# Reshaping a minibinder against a rhodanese-like domain

Target, a rhodanese-like domain-containing protein from Bacteroidota: MKRPYLIVLYCSLYGINGCFTVQSNTGFSYSKITPAAYAAVLKDSSNYYLIDVRTAAEYKRSHLPGAVNFSYLNFHFGRDVDSLDRNKPVLVYCQTCHRSPLAARKMKRLGFRKVYDLKGGYQKWTGPGKR

Starting design, a 76-residue minibinder: QSELDRLAERLLRRADESPDDEGKAYIYILAADFIQILKMILDGEPESPDELEEAIEDFLHDRRYVLRHIREKRQQ

The binder brings three helices to a varied site. Target loops supply a hydrophobic patch (Tyr72, Leu73, Phe75) and a polar stretch (Gln95, Thr96, His98). Target helices add Leu102 and the positive charges of Arg79, Arg99, Arg105, Lys106 and Arg109. Every structure and outcome here comes from computation, not measurement.

## 1. Candidate E9N/E51N

Glu9, in the binder's first helix, grazes the target's Ala57. Glu51, in the third, rests against the target's Phe75 and forms a salt bridge with Arg79. With both changed to asparagine, predicted binding holds steady, and the starting design stays. Asn9 only brushes Thr55, and Asn51 Arg79, suggesting that the salt bridge is dispensable.

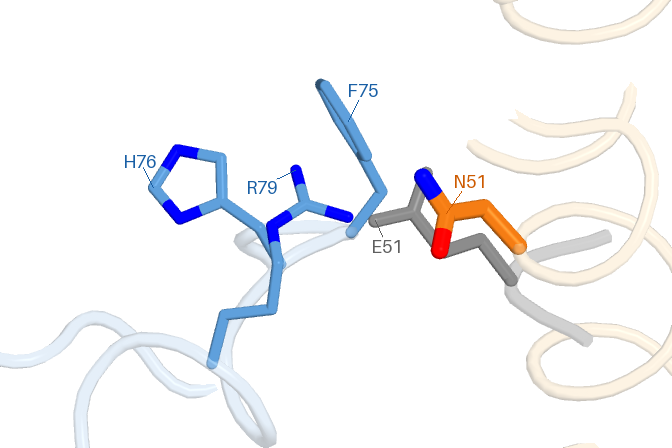
E51N beside the target's Phe75, His76 and Arg79, with the old side chain gray, the new one orange and target residues blue. In every panel, a dashed line is a polar contact in that particular model; the text follows the consensus of the predictions, so the two can differ.

## 2. Candidate E51R/Y65E

This pair reverses the charge at binder position 51 and replaces Tyr65, which leans on the target's Leu102. The prediction is about level, and neither is kept. Arg51 sits near the like-charged Arg79, while Glu65 hardly reaches Arg105. New bonds, from the binder's His61 to Arg109 and its Asp62 to Lys106, may offset the losses.

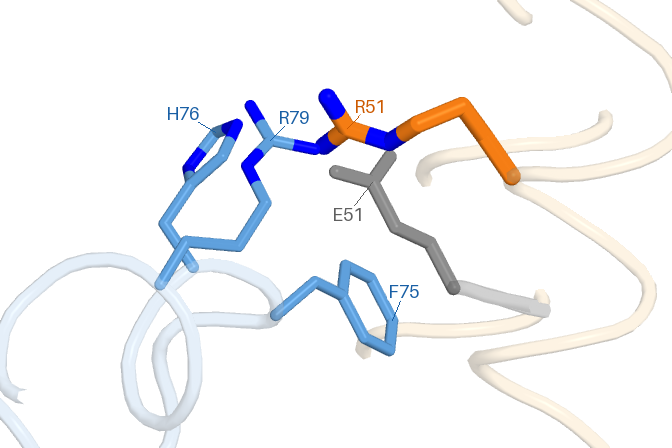
E51R with the target's Phe75, His76 and Arg79.

## 3. Candidate A32V

Ala32, in the binder's second helix, nestles against the target's Leu73. Valine here is predicted to diminish binding. Though larger, it makes less contact with Leu73, and the binder's Asp62 loses its hydrogen bond to Tyr72 as other contacts shift. A branched side chain may disturb a close fit.

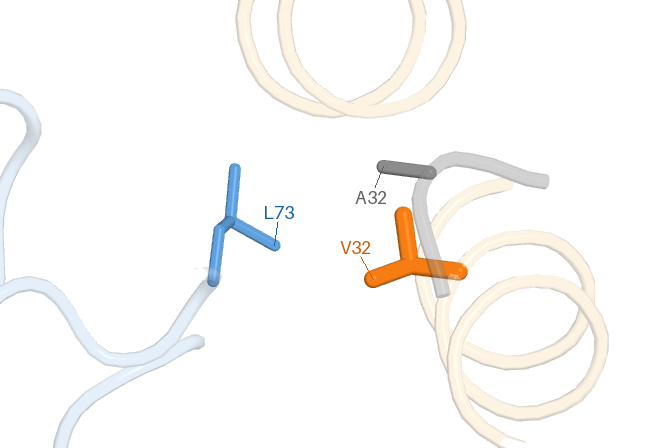
A32V next to the target's Leu73.

## 4. Candidate A25Y/E51Y

Tyrosines replace the binder's Ala25, which lies against the target's His98, and Glu51, beside Phe75 and Arg79. The candidate comes out far behind in the prediction, with no reliable placement on the target. Position 51 has already accepted other residues, so crowding at 25 is plausible, though the pair cannot establish it.

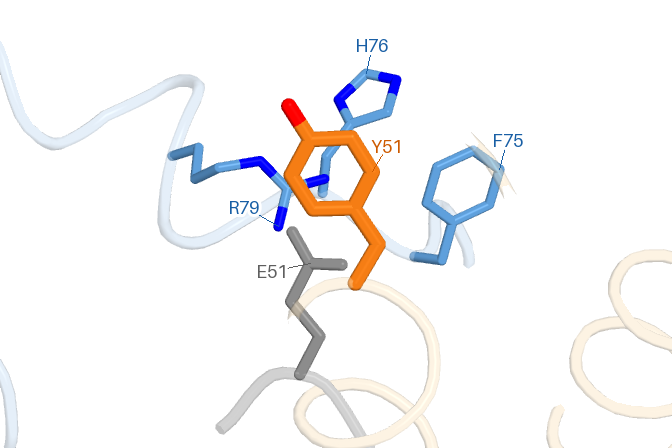
E51Y near the target's Phe75, His76 and Arg79.

## 5. Candidate Q36W

Gln36, in the binder's second helix, touches the target's Leu73. With tryptophan there, the design is much less likely to bind, by the model. No dependable complex emerges. An aromatic ring might seem suited to this hydrophobic patch, but the rigid indole may be too broad to fit.

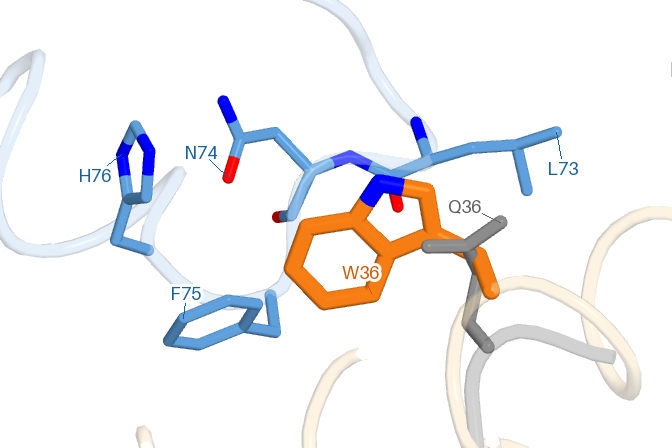
Q36W laid onto the earlier design's pose, by the target's Leu73, Asn74, Phe75 and His76.

## 6. Candidate E51K/D58N

Two acids leave the binder's third helix: Glu51, the partner of the target's Arg79, and Asp58, which forms salt bridges with Arg105, Lys106 and Arg109. The predicted effect is strongly negative, and the binding mode becomes uncertain. Since a variant with arginine at 51 held level, neutralizing Asp58 is the likelier cause, though it is not tested alone.

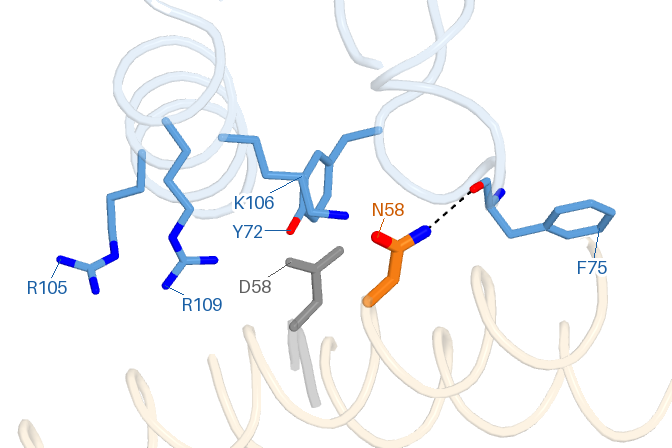
D58N among the target's Tyr72, Phe75, Arg105, Lys106 and Arg109.

## 7. Candidate L12F

Leu12, in the binder's first helix, fits against the target's Leu73 and Arg99. Phenylalanine is expected to hurt badly, and the model finds no convincing pose. The side chain is still hydrophobic, so the trouble probably lies in the ring's size or shape.

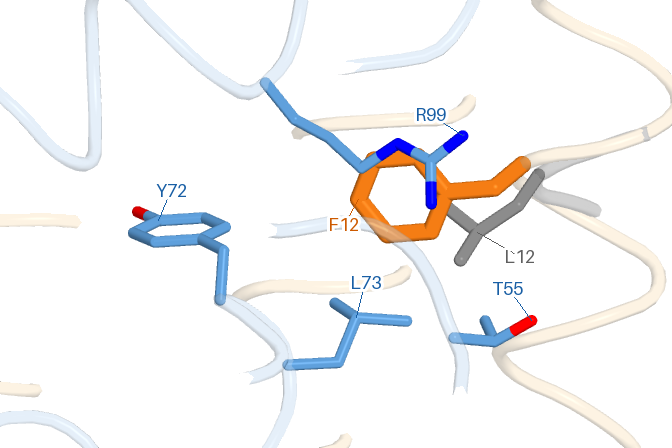
L12F with the target's Thr55, Tyr72, Leu73 and Arg99.

## 8. Candidate L12M

The same binder leucine, against Leu73 and Arg99, now becomes methionine. This candidate comes out behind in the prediction, though by less than phenylalanine. Met12 keeps both contacts, while the binder's Glu51 slips off Phe75. The contacts explain little, but a flexible chain may fill the space less snugly than leucine.

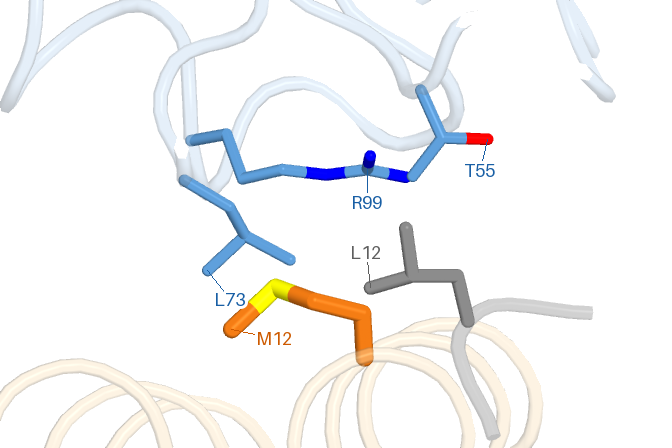
L12M with the target's Thr55, Leu73 and Arg99.

## 9. Candidate A25W

The binder's Ala25, against the target's His98, changes to tryptophan. This is predicted to diminish binding sharply, leaving no trustworthy arrangement of the two proteins. Together with the earlier tyrosine variant, it suggests that the second helix passes too close to the target here to admit a large ring.

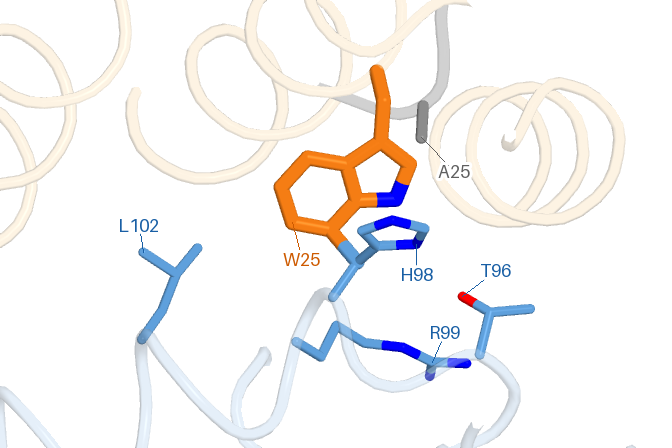
A25W near the target's Thr96, His98, Arg99 and Leu102.

## 10. Candidate L12Q/Y26W

Glutamine replaces the binder's Leu12, by Leu73 and Arg99, and tryptophan replaces Tyr26, which touches the target's His98 and Leu102. By the model, binding becomes far less likely, and the pose is unresolved. A polar amide may suit Leu12's hydrophobic surroundings poorly, but the larger ring at 26 could also be responsible.

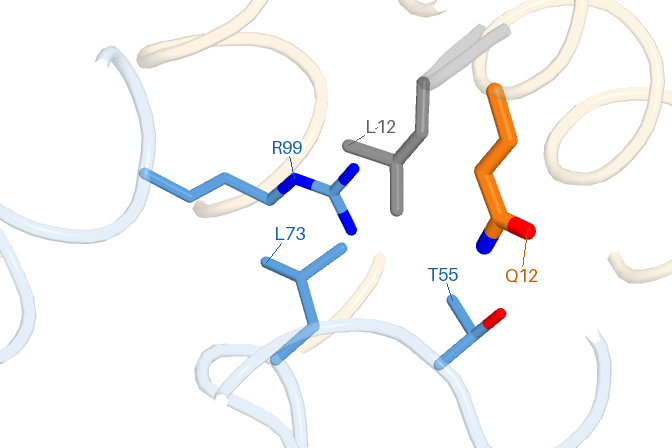
L12Q laid onto the earlier design's pose, by the target's Thr55, Leu73 and Arg99.

## 11. Candidate D33V

Asp33, in the binder's second helix, lies against the target's Tyr72. Valine has a large negative predicted effect. The binder adopts a different pose, in which Val33 has no lasting target contact. Aspartate may help set the original orientation, though the contacts do not show how.

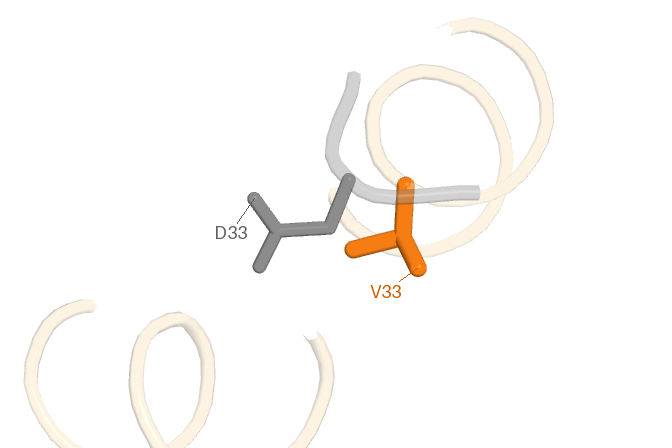
D33V, with the old binder laid onto the new pose and no target residue close enough to draw.

## 12. Candidate P19S/E22D

Pro19, in the loop between the binder's first two helices, touches the target's Thr96. Glu22, early in the second helix, just reaches His98. The pair is predicted to boost binding, and this becomes the best design so far.

Ser19 stays against Thr96, and Asp22 hydrogen-bonds to His98. Elsewhere, the binder's Asp62 gains a salt bridge with Arg105, while its Asp16 loses a hydrogen bond to Thr96. The shorter acid may meet the histidine better, and serine may relax the loop, but their contributions cannot be separated.

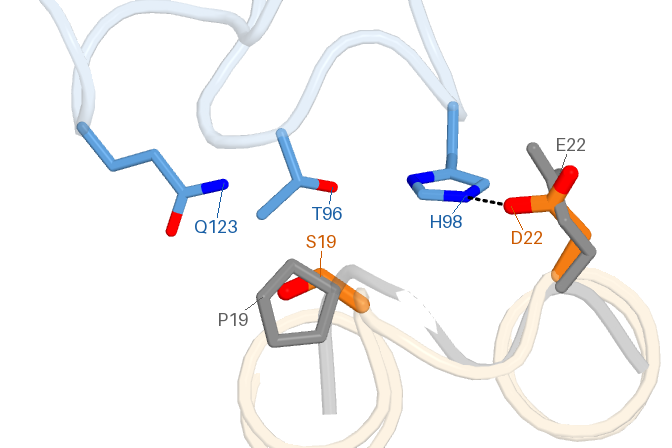
P19S/E22D with the target's Thr96, His98 and Gln123.

## 13. Candidate I29A/E47D

With Ser19 and Asp22 carried forward, two binder side chains are shortened. Ile29, in the second helix, contacts the target's His98 and Arg99, while Glu47, in a loop, forms a salt bridge with Arg79. The candidate falls far behind in the prediction and has no settled pose. Alanine could leave a cavity, aspartate could fall short of Arg79, or both.

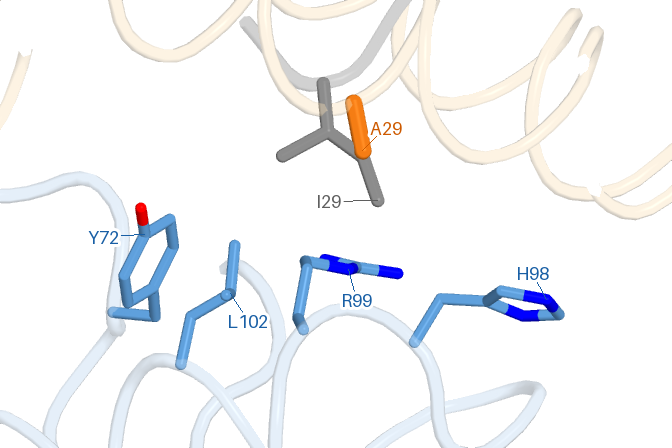
I29A laid onto the earlier design's pose, by the target's Tyr72, His98, Arg99 and Leu102.

## 14. Candidate L12K/D22M

The binder's Leu12, against Leu73 and Arg99, becomes lysine, and Asp22, hydrogen-bonded to His98, becomes methionine. These substitutions are expected to hurt greatly, and no credible complex forms. Lysine would bring positive charge close to the target's Arg99, and methionine is a poor hydrogen-bond partner, so either could be at fault.

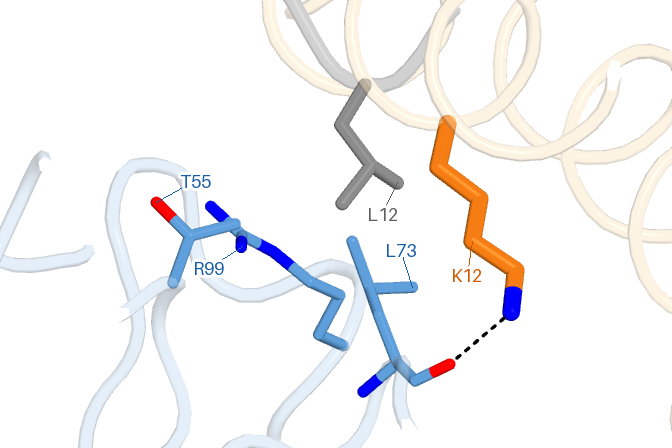
L12K with the target's Thr55, Leu73 and Arg99.

## 15. Candidate Y65F

This substitution removes the hydroxyl from the binder's Tyr65, which rests on the target's Leu102. Predicted binding is essentially unchanged, so tyrosine stays. Phe65 touches both Leu102 and Arg105, and gains and losses elsewhere seem to cancel. The hydroxyl apparently adds little.

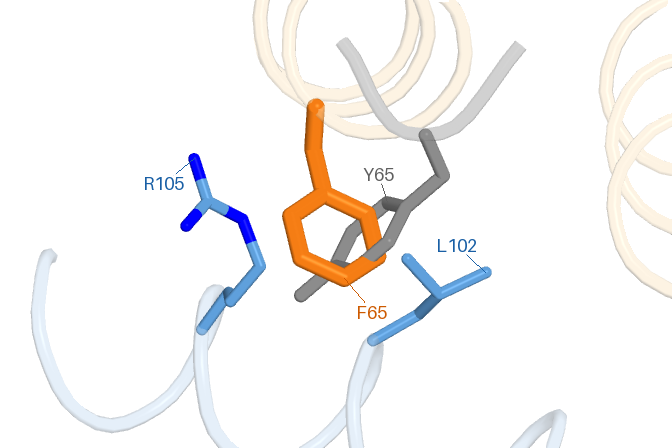
Y65F by the target's Leu102 and Arg105, with the old binder laid onto the new pose.

## 16. Candidate E9S/D16E

Both positions are in the binder's first helix. Glu9 now has no consistent target contact. Asp16 touches the target's Gln95 and Thr96 and forms a salt bridge with Arg99, close to the target's like-charged Glu58. The predicted effect is heavily negative.

Ser9 also stays clear of the target. Glu16 gains a hydrogen bond to Gln95 but loses the salt bridge, and the binder's Tyr26 lets go of Leu102 and the His98 backbone. The longer acid may fit poorly, although an indirect effect of Ser9 remains possible.

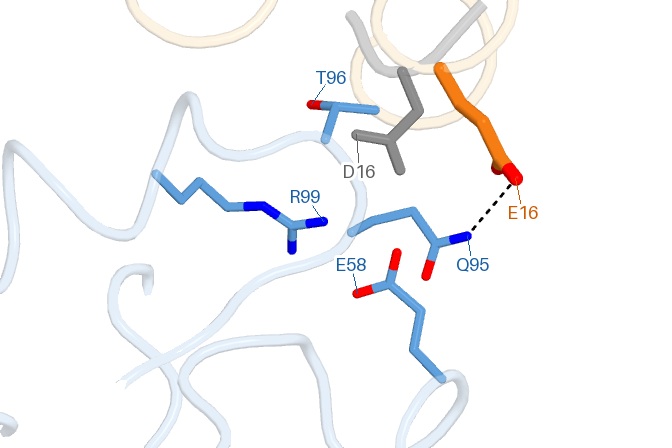
D16E among the target's Glu58, Gln95, Thr96 and Arg99.

## 17. Candidate S19R/I29L

Arginine replaces the binder's Ser19, beside the target's Thr96, and leucine replaces Ile29, against His98 and Arg99. The model rates this candidate much less likely to bind and cannot place it reliably. Position 29 may need isoleucine's particular branching, or a long, positive side chain may not suit the loop.

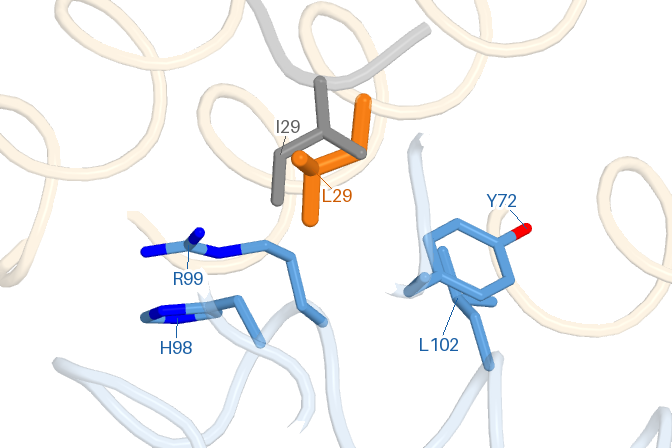
I29L near the target's Tyr72, His98, Arg99 and Leu102.

## 18. Candidate Q36K

The binder's Gln36, touching the target's Leu73, becomes lysine. This is predicted to boost binding substantially, and the substitution is kept.

Lys36 lies along Leu73, Asn74 and Phe75 and hydrogen-bonds to the backbone of Tyr72. Its slender chain probably follows the hydrophobic patch where tryptophan could not, delivering an amine to a backbone carbonyl. The binder's Ser19 also gains a hydrogen bond to Gln123, and its Glu54 a salt bridge with Lys106. The Asp16 salt bridge and Tyr26 contacts lost in candidate 16 disappear here too, so those losses alone are unlikely to explain that result.

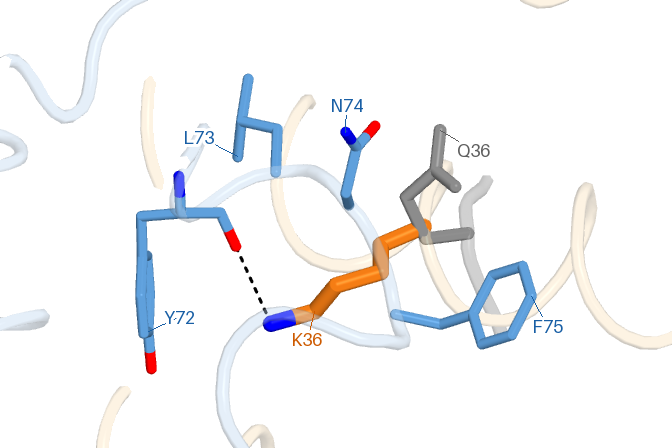
Q36K with the target's Tyr72, Leu73, Asn74 and Phe75.

## What this target wants from a binder

The best design overall carries P19S/E22D/Q36K and comes out far ahead of the start in the prediction, with a confidently modelled interface.

Final design: QSELDRLAERLLRRADESSDDDGKAYIYILAADFIKILKMILDGEPESPDELEEAIEDFLHDRRYVLRHIREKRQQ

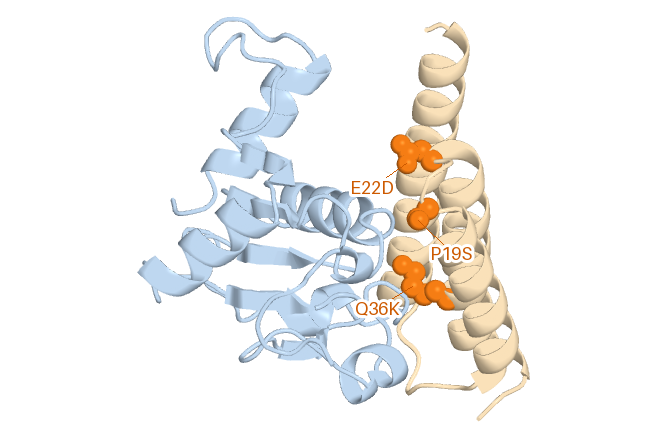
The whole final complex, target pale blue and binder pale orange, with side chains that differ from the start as orange spheres.

Around the target's hydrophobic patch, the predictions favor close fit over bulk: leucine at binder position 12, alanine at 32, aspartate at 33 and, above all, lysine at 36, which combines surface contact with a backbone hydrogen bond.

Near the target's Thr96 and His98, they favor a small residue at binder position 25, and serine at 19 together with aspartate at 22. Asp16 and Ile29 look worth keeping, though each is changed only alongside another substitution.

The target's Lys106 and Arg109 appear to want acids, supplied by the binder's Glu54 and especially Asp58, while its Asp62 hydrogen-bonds to Tyr72. Binder positions 51 and 65 seem more forgiving.

The predictions argue against large rings at 12 and 36, tryptophan at 25, and valine at 32 or 33. Paired substitutions also suggest avoiding polar residues at 12 and keeping the negative charge at 58.